Client: The target is antibiotic biosynthesis monooxygenase from Nitrososphaeria, possibly a single domain of it: MEKTNENSSFRVLATLEAKSESRQELMDFLVSLVIPARKEEGNISYDLYRSTQNPNEFLFDEVWRTKGDFDRHYDSLKSQNNRERVRGLLAKPLEINTYLRVTE

The starting nanobody, numbered sequentially like the target, is: QVQLQESGGGLVQAGGSLRLSCTYSGQLFSNSILGWFRQAPGKERETVATITYGFGFTQYADAVKGRFTISRDNAKDTVYLEMNSLKPEDTAVYYCASMRLTGGRLAQENWGQGTQVTVSS

Predicted structure:
Amino acid sequence: MEKTNENSSFRVLATLEAKSESRQELMDFLVSLVIPARKEEGNISYDLYRSTQNPNEFLFDEVWRTKGDFDRHYDSLKSQNNRERVRGLLAKPLEINTYLRVTE
Amino acid sequence: QVQLQESGGGLVQAGGSLRLSCTYSGQLFSNSILGWFRQAPGKERETVATITYGFGFTQYADAVKGRFTISRDNAKDTVYLEMNSLKPEDTAVYYCASMRLTGGRLAQENWGQGTQVTVSS
């Protein structure tokens, strides 16, 4: 029997910046990811934000039970048919940063 | 609200193909998602494929990737599911649905009545 501890969760912050002309198209794609991602094994939360300082910038705040659960999710995204279309919407390469909780 | 009607189901041999159609009416929004879902006897309803109303981004369940294609025709207010290389495991009632992702929740779900797809071995 596995013990689950909230403090062992794996947090991912993924930042995407759209080309100005592609902001709505990128947002539409990012929204399409939310429902399937929240149903994946090991997903604890999956939330999309738009920057208040840069209207072309979006942030996914993701929490996964393990790094392995996130890795499986990310590998699935890389295999999607939309990969080249989405790459063309970005002003900069996707930025992914990962975190472990320090406080209670 | 949004009304959806499926058609195109039927009996097909394994390895065969079938095209489902879903006509919809009523108000859709830029954050609306249209999709195909299925429920086999004794199983929970599952997502098959979705398409965003705005820019047409598609998502597929792993079990159907490479075999099924979701598309839509804006002029006819119709969403399609082209099913190729059908397997007996694809046997189910297929539902068309619309929904909105609002605040991280599925809201304003509207479902068609379903169409039976039966794949014989």
């Amino acid at each position: 029997m596995e013990k689950t501890n909230e403090n062992s969760s794996f947090r991912v912050l993924a930042t995407l910046e759209a080309k100005s002309e592609s902001r709505q198209e990128l947002m539409d794609f990012l929204v399409s990811l939310v429902i399937p991602a929240r149903k994946e094994e090991g997903n604890i939360s999956y939330d999309l934000y738009r920057s208040t300082q840069n209207p072309n910038e979006f942030l996914f705040d993701e929490v996964w039970r393990t790094k392995g659960d996130f890795d499986r999710h990310y590998d699935s995204l890389k295999s999607q048919n939309n990969r080249e279309r989405v790459r063309g919407l970005l002003a900069k390469p996707l930025e992914i940063n990962t975190y472990l909780r320090v406080t209670e | 609200q949004v009304q959806l009607q499926e058609s195109g189901g039927g009996l097909v041999q394994a390895g065969g193909s079938l095209r489902l159609s879903c006509t919809y009416s009523g108000q859709l929004f830029s954050n609306s998602i249209l999709g195909w879902f299925r429920q086999a006897p004794g199983k929970e309803r599952e997502t098959v494929a979705t398409i965003t109303y705005g820019f047409g981004f598609t998502q597929y369940a792993d079990a159907v990737k490479g075999r099924f294609t979701i598309s839509r025709d804006n002029a006819k207010d119709t969403v399609y599911l082209e099913m190729n290389s059908l397997k007996p495991e694809d046997t189910a009632v297929y539902y068309c649905a619309s929904m909105r992702l609002t605040g991280g929740r599925l809201a304003q779900e509207n479902w068609g009545q379903g169409t039976q797809v039966t794949v014989s071995s």

Consultant: All structures and binding effects here are predicted by computation rather than measured in a laboratory.

Client: What does F57L+G104D do to the binder?

Consultant: It is predicted to be strongly deleterious. In the starting design, F57 in CDR2 rests against the target's E25, D28, F29, N82 and R85, while the backbone of G104 in CDR3 hydrogen-bonds to target R38. The mutant cannot be placed reliably, so its contacts are unknown and either edit could be responsible. The start remains the baseline.

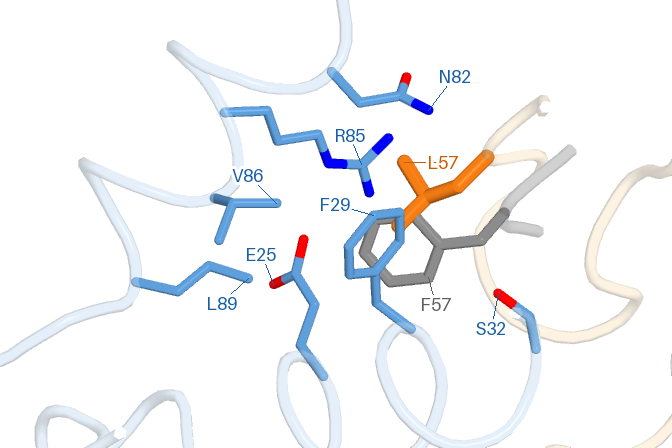
F57L near target E25, F29 and R85, with the old side chain gray, the new one orange and target residues blue. These views use one predicted model apiece and draw its polar contacts as dashes; only those that persist from model to model count as bonds in the text.

Client: And G54R, in CDR2?

Consultant: This is predicted to be beneficial, and it becomes the baseline. The glycine only brushes target D28, and the arginine only brushes Q24 and D28. Elsewhere, binder I33 meets target S32 and the backbone of binder Y60 hydrogen-bonds to target Q80, while F55, F57 and Q59 give up some contact. Replacing a flexible glycine may change how the loop settles.

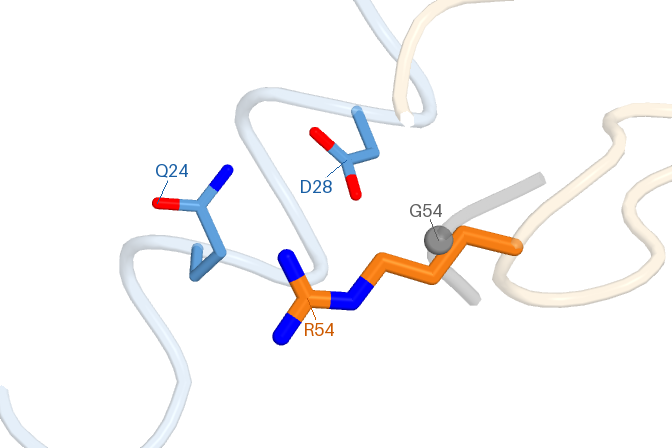
G54R beside target Q24 and D28.

Client: How does S30N+F55I compare?

Consultant: The pair is predicted to destabilize the complex severely. Binder S30 in CDR1 merely grazes target D28, but F55 in CDR2 lies across the target's Q24, E25 and D28, with a backbone hydrogen bond to R85. That makes F55I the likelier cause, though the edits come together and yield no dependable binding arrangement.

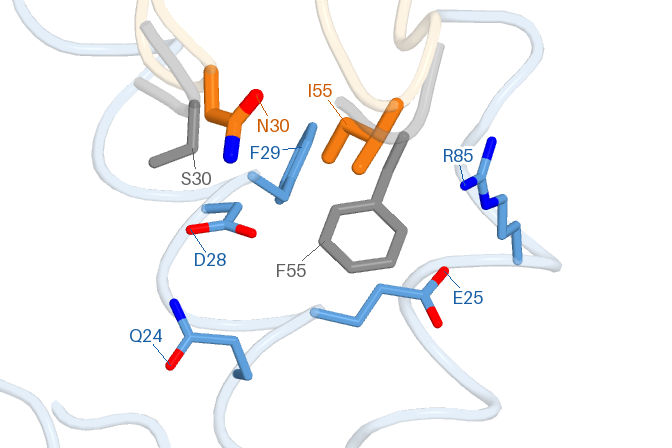
F55I+S30N with target Q24, E25, D28, F29 and R85.

Client: What about T52S+E109S?

Consultant: It is predicted to be neutral, so the baseline stays. In CDR2, dropping the threonine's methyl group leaves only a light touch on target S32. In CDR3, serine loses the salt bridge from E109 to target K39. Binder I33 and L106 gain contact with target I35, which may compensate.

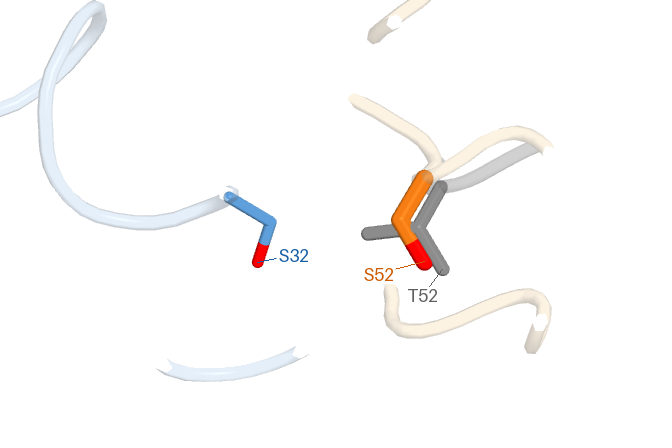
T52S beside target S32.

Client: What happens with F55G?

Consultant: That edit is predicted to be harmful and is dropped. Glycine keeps the backbone hydrogen bond to target R85 but has no side chain to reach Q24, E25 and D28. The backbone bond alone apparently cannot do this position's job.

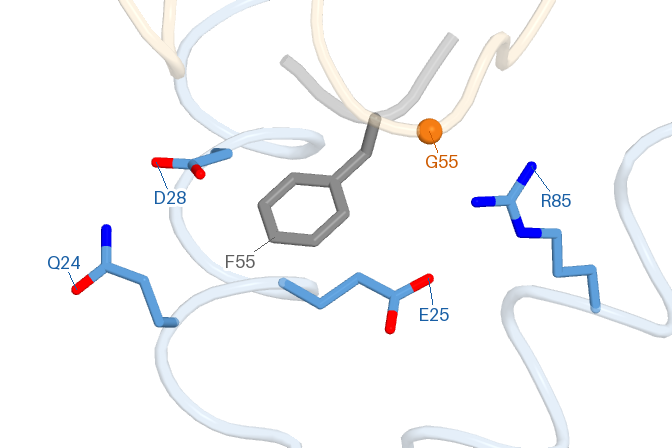
F55G with target Q24, E25, D28 and R85.

Client: And Y53K, in the same loop?

Consultant: The lysine is predicted to be helpful, and it joins G54R in the baseline. Neither the old nor the new residue touches the target consistently, so the contacts do not explain the gain.

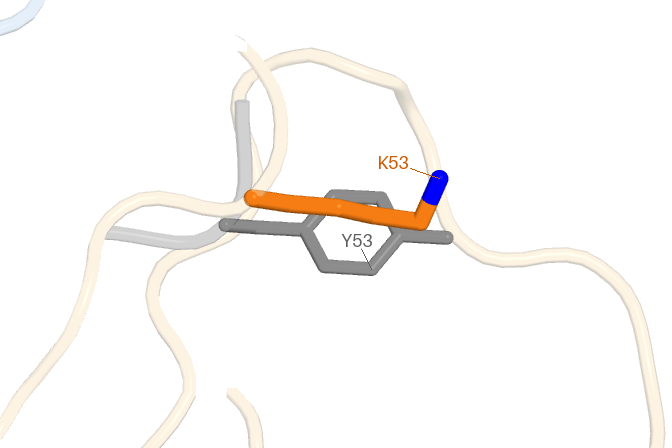
Y53K, with no target residue near enough to draw.

Client: How does F57D+L101Y fare?

Consultant: It is predicted to be highly deleterious, and the binder docks differently. In the baseline, F57 lies against the target's E25, F29 and R85, and L101 in CDR3 covers the hydrophobic V31, V34 and I35. In the mutant, D57 only skims target E21 and S22, while Y101 moves to E25, D28 and F29, hydrogen-bonding to E25. Charge at one nonpolar site and extra bulk at the other could each upset the original fit.

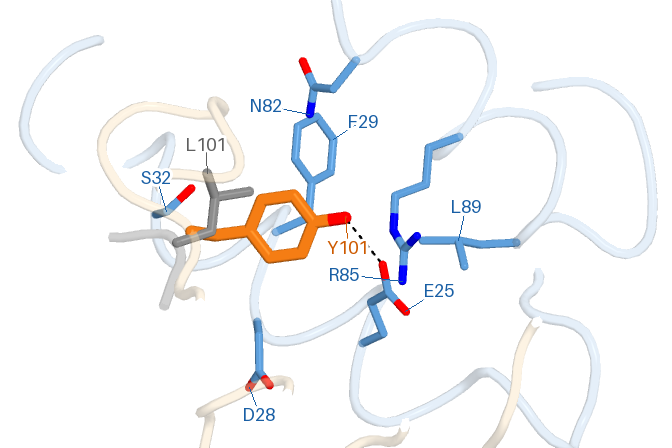
L101Y near target E25, D28 and F29, with the old binder overlaid on the new pose.

Client: What is the effect of F57I+T58G?

Consultant: The predicted effect is very harmful, with no trustworthy complex to inspect. Isoleucine is hydrophobic but lacks the flat ring that meets the target's E25, F29 and R85. Glycine might also loosen the stretch of CDR2 where the T58 backbone hydrogen-bonds to target N82. The two effects cannot be separated.

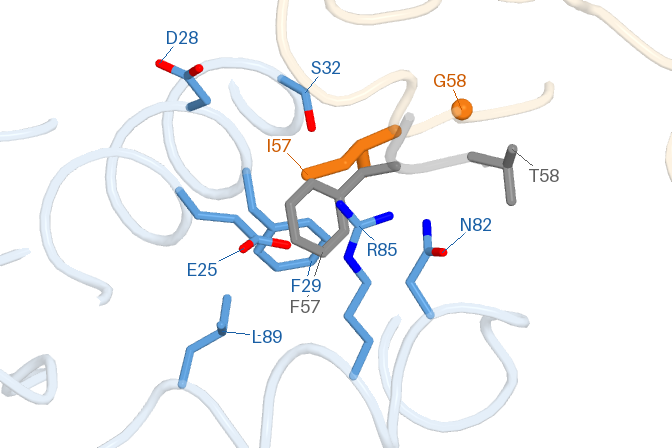
F57I+T58G with target E25, F29, N82 and R85.

Client: And F55L?

Consultant: Leucine here is predicted to destabilize the complex greatly. It retains target E25 and the backbone bond to R85, but loses Q24 and D28. Binder T52 also lets go of D28, and binder Q59 loses its hydrogen bond to target S32. A new salt bridge from R54 to target D28 does not make up for this. Hydrophobicity alone seems insufficient at position 55.

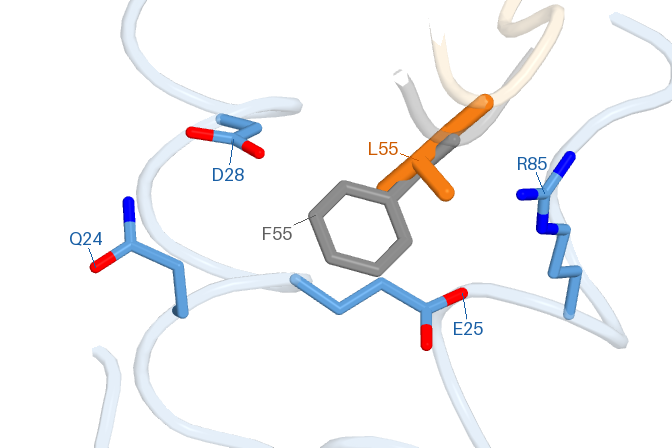
F55L with target Q24, E25, D28 and R85.

Client: What about R54Y+F57R?

Consultant: This mutant is also predicted to be strongly deleterious, and its placement is uncertain. R54 only grazes the target, whereas F57R puts a positive charge where the ring lay against target F29 and the positive R85. That is a plausible cause, although the tyrosine may contribute.

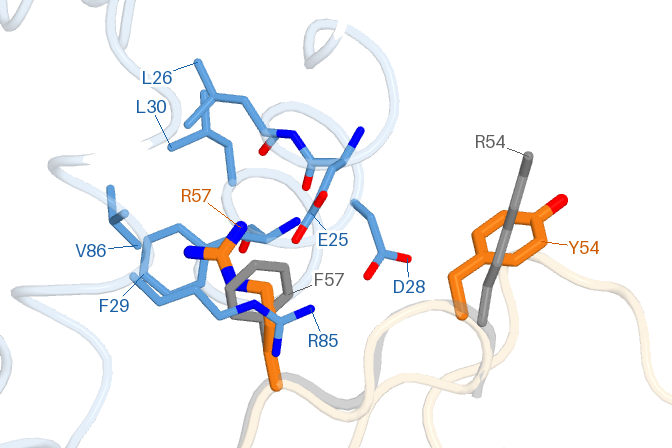
F57R+R54Y overlaid on the earlier design's pose, with target E25, F29 and R85.

Client: What do S32P+I33L do in CDR1?

Consultant: Together they are predicted to stabilize the complex, and both enter the baseline. Binder position 32 stays off the target, while binder L33 keeps the isoleucine's contact with target S32 and adds P36. In CDR3, A107 meets target I35, and R105 takes over from G104 the backbone bond to target R38 and forms a salt bridge with D47. Binder Q59 loses its bond to target S32. Proline may stiffen the loop and leucine may fit better, but neither can be credited alone.

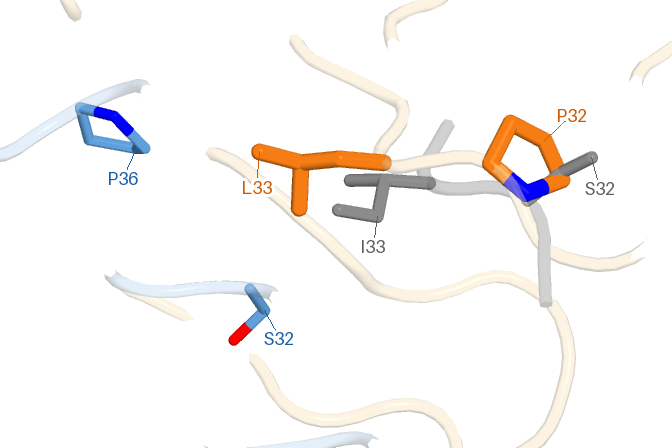
I33L+S32P beside target S32 and P36.

Client: How does R54L compare?

Consultant: It is predicted to be harmless, with no gain, so arginine stays. Leucine grazes target D28, much as arginine grazes Q24 and D28. This suggests that the earlier benefit comes from replacing glycine rather than from adding charge.

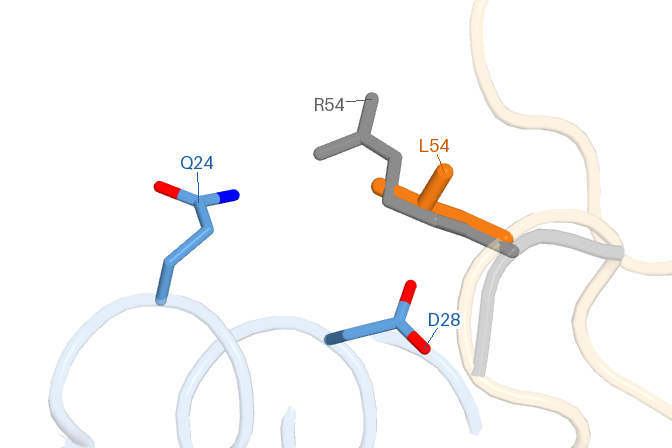
R54L beside target Q24 and D28.

Client: What does F55G do on this baseline?

Consultant: Here it is predicted to be severely harmful. Again the backbone bond to target R85 survives while the ring's contacts vanish. Binder R54 moves against target Q24 and E25, and F57 reaches L89, but binder L33, M99 and R105 lose contacts with target P36, I35 and R38, respectively. The disturbance seems to spread well beyond CDR2.

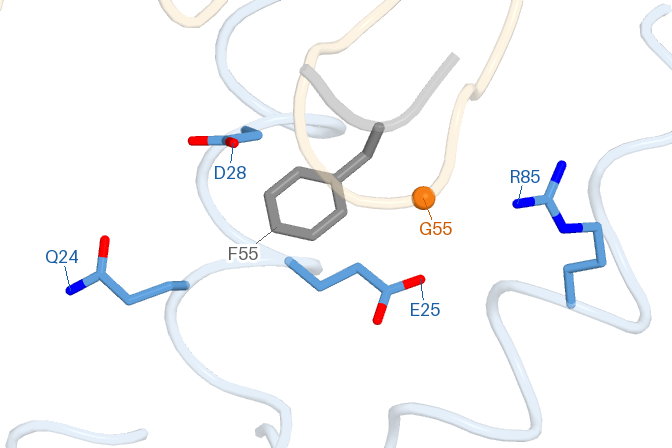
F55G with target Q24, E25, D28 and R85.

Client: And E109F?

Consultant: The prediction is strongly deleterious. The salt bridge to target K39 gives way to a ring that scarcely reaches I35. Binder T52, F55 and Q59 gain contacts, but binder L33, D62 and R105 lose theirs with target P36, S76 and D47, respectively. Since E109S is tolerated alongside T52S, the bulky nonpolar ring may matter more than the missing salt bridge.

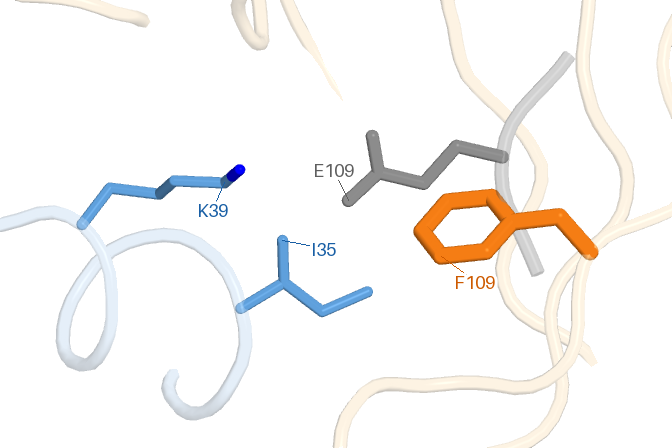
E109F with target I35 and K39.

Client: What about N31D+F55N?

Consultant: This pair is predicted to be neutral and is not kept. In CDR1, N31 hydrogen-bonds to target D28, whereas D31 brings a like charge close to it. Binder N55 gives up the ring's packing but hydrogen-bonds to D28 and keeps the backbone bond to R85. A polar link to D28 may therefore substitute for the ring, at least in this pairing.

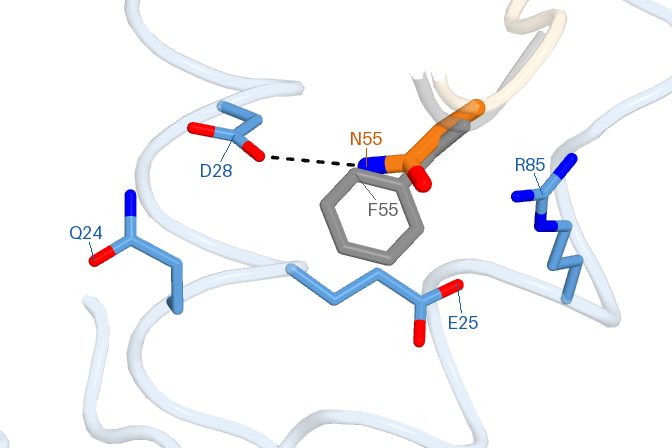
F55N with target Q24, E25, D28 and R85.

Client: How does S30G fare?

Consultant: It is predicted to be neutral, leaving the baseline unchanged. Neither residue holds a lasting contact with the target. In CDR3, the backbone bond to target R38 passes back from R105 to G104, while the salt bridge to target D47 and A107's contact with target I35 disappear at no apparent cost.

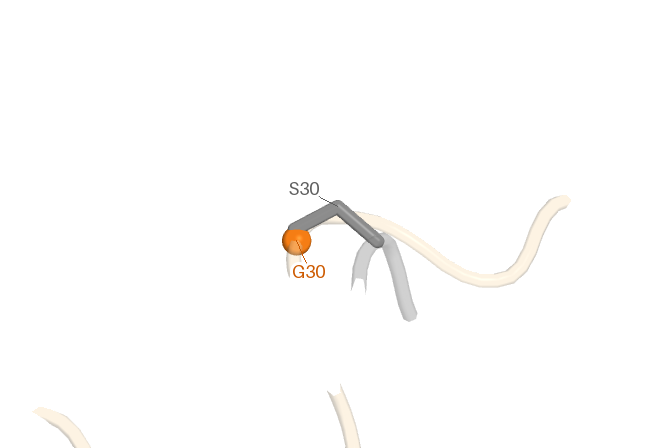
S30G, with no target residue within drawing range.

Client: And N31F+R105G?

Consultant: These edits are predicted to be beneficial, and both are carried forward. Binder F31 gives up the hydrogen bond to target D28 and forms no regular contact. G105 keeps the backbone bond to target R38, shedding both the salt bridge to D47 and a positive charge close to R38. Framework T47 gains contact with target P36, and the F55 backbone bonds to target D28. Relief of charge repulsion could explain the gain, but the edits are not separated.

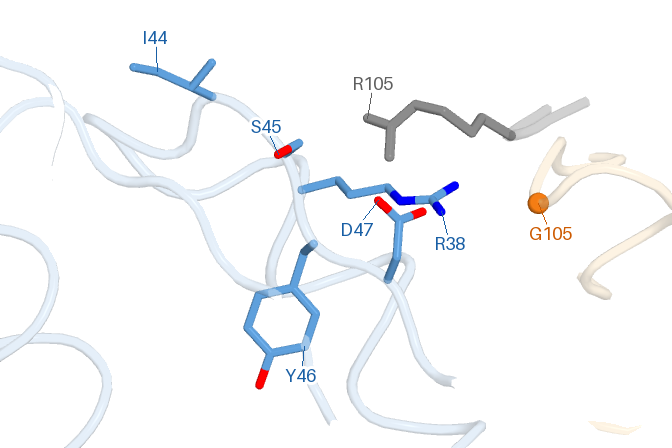
R105G with target R38, I44, S45, Y46 and D47.

Client: What does L33Y do in the binder?

Consultant: It is predicted to destabilize the complex sharply and is dropped. Leucine sits against target S32 and P36. Tyrosine instead lies along V31, S32 and I35, hydrogen-bonding to the backbone of V31 and S32. Binder Q59 regains its bond to target S32, but T47 loses target P36, and Q59 and K65 no longer nestle against target Q80. The larger ring may nudge the framework out of place.

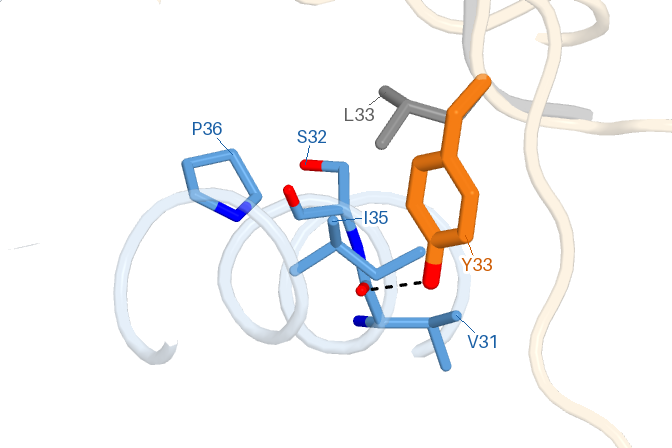
L33Y with target V31, S32, I35 and P36.

Client: Which design is best overall?

Consultant: The one carrying N31F+S32P+I33L+Y53K+G54R+R105G, predicted to bind far better than the start, with a confidently modelled interface: QVQLQESGGGLVQAGGSLRLSCTYSGQLFSFPLLGWFRQAPGKERETVATITKRFGFTQYADAVKGRFTISRDNAKDTVYLEMNSLKPEDTAVYYCASMRLTGGGLAQENWGQGTQVTVSS

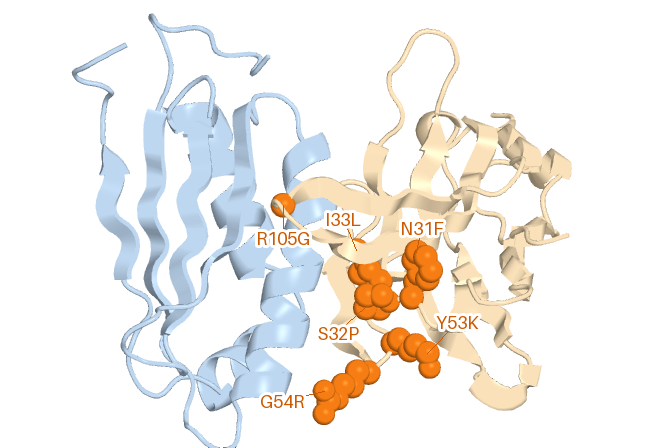
The final complex, with the target pale blue, the binder pale orange and side chains that differ from the start as orange spheres.

Client: What does this target want from a binder?

Consultant: The predictions favor a CDR2 that covers the target's largely helical surface with two rings: F55 over Q24, E25 and D28, and F57 over E25, F29, R85 and V86. Glycine and leucine fare poorly at 55, although asparagine is tolerated alongside N31D. Every replacement of F57 fares badly, though always with a second edit. Binder T52 hydrogen-bonds to target D28, and arginine or leucine serves at 54.

Along the target's V31 to P36, they favor moderately sized nonpolar side chains: binder L33 against S32 and P36, L101 against V31, V34 and I35, and M99 and A107 against I35. Polar contacts complete the interface, with binder T58, Q59, Y60, D62 and K65 engaging the target's S76 to N82, and the G105 backbone bonding to R38. Binder E109 pairs with target K39, though that bridge appears dispensable.

The predictions argue against bulky rings at binder 33 and 109 and, less certainly, against charge at 57 or 105 and tyrosine at 101. A new hydrogen bond or salt bridge does not appear to pay when it displaces the surrounding fit.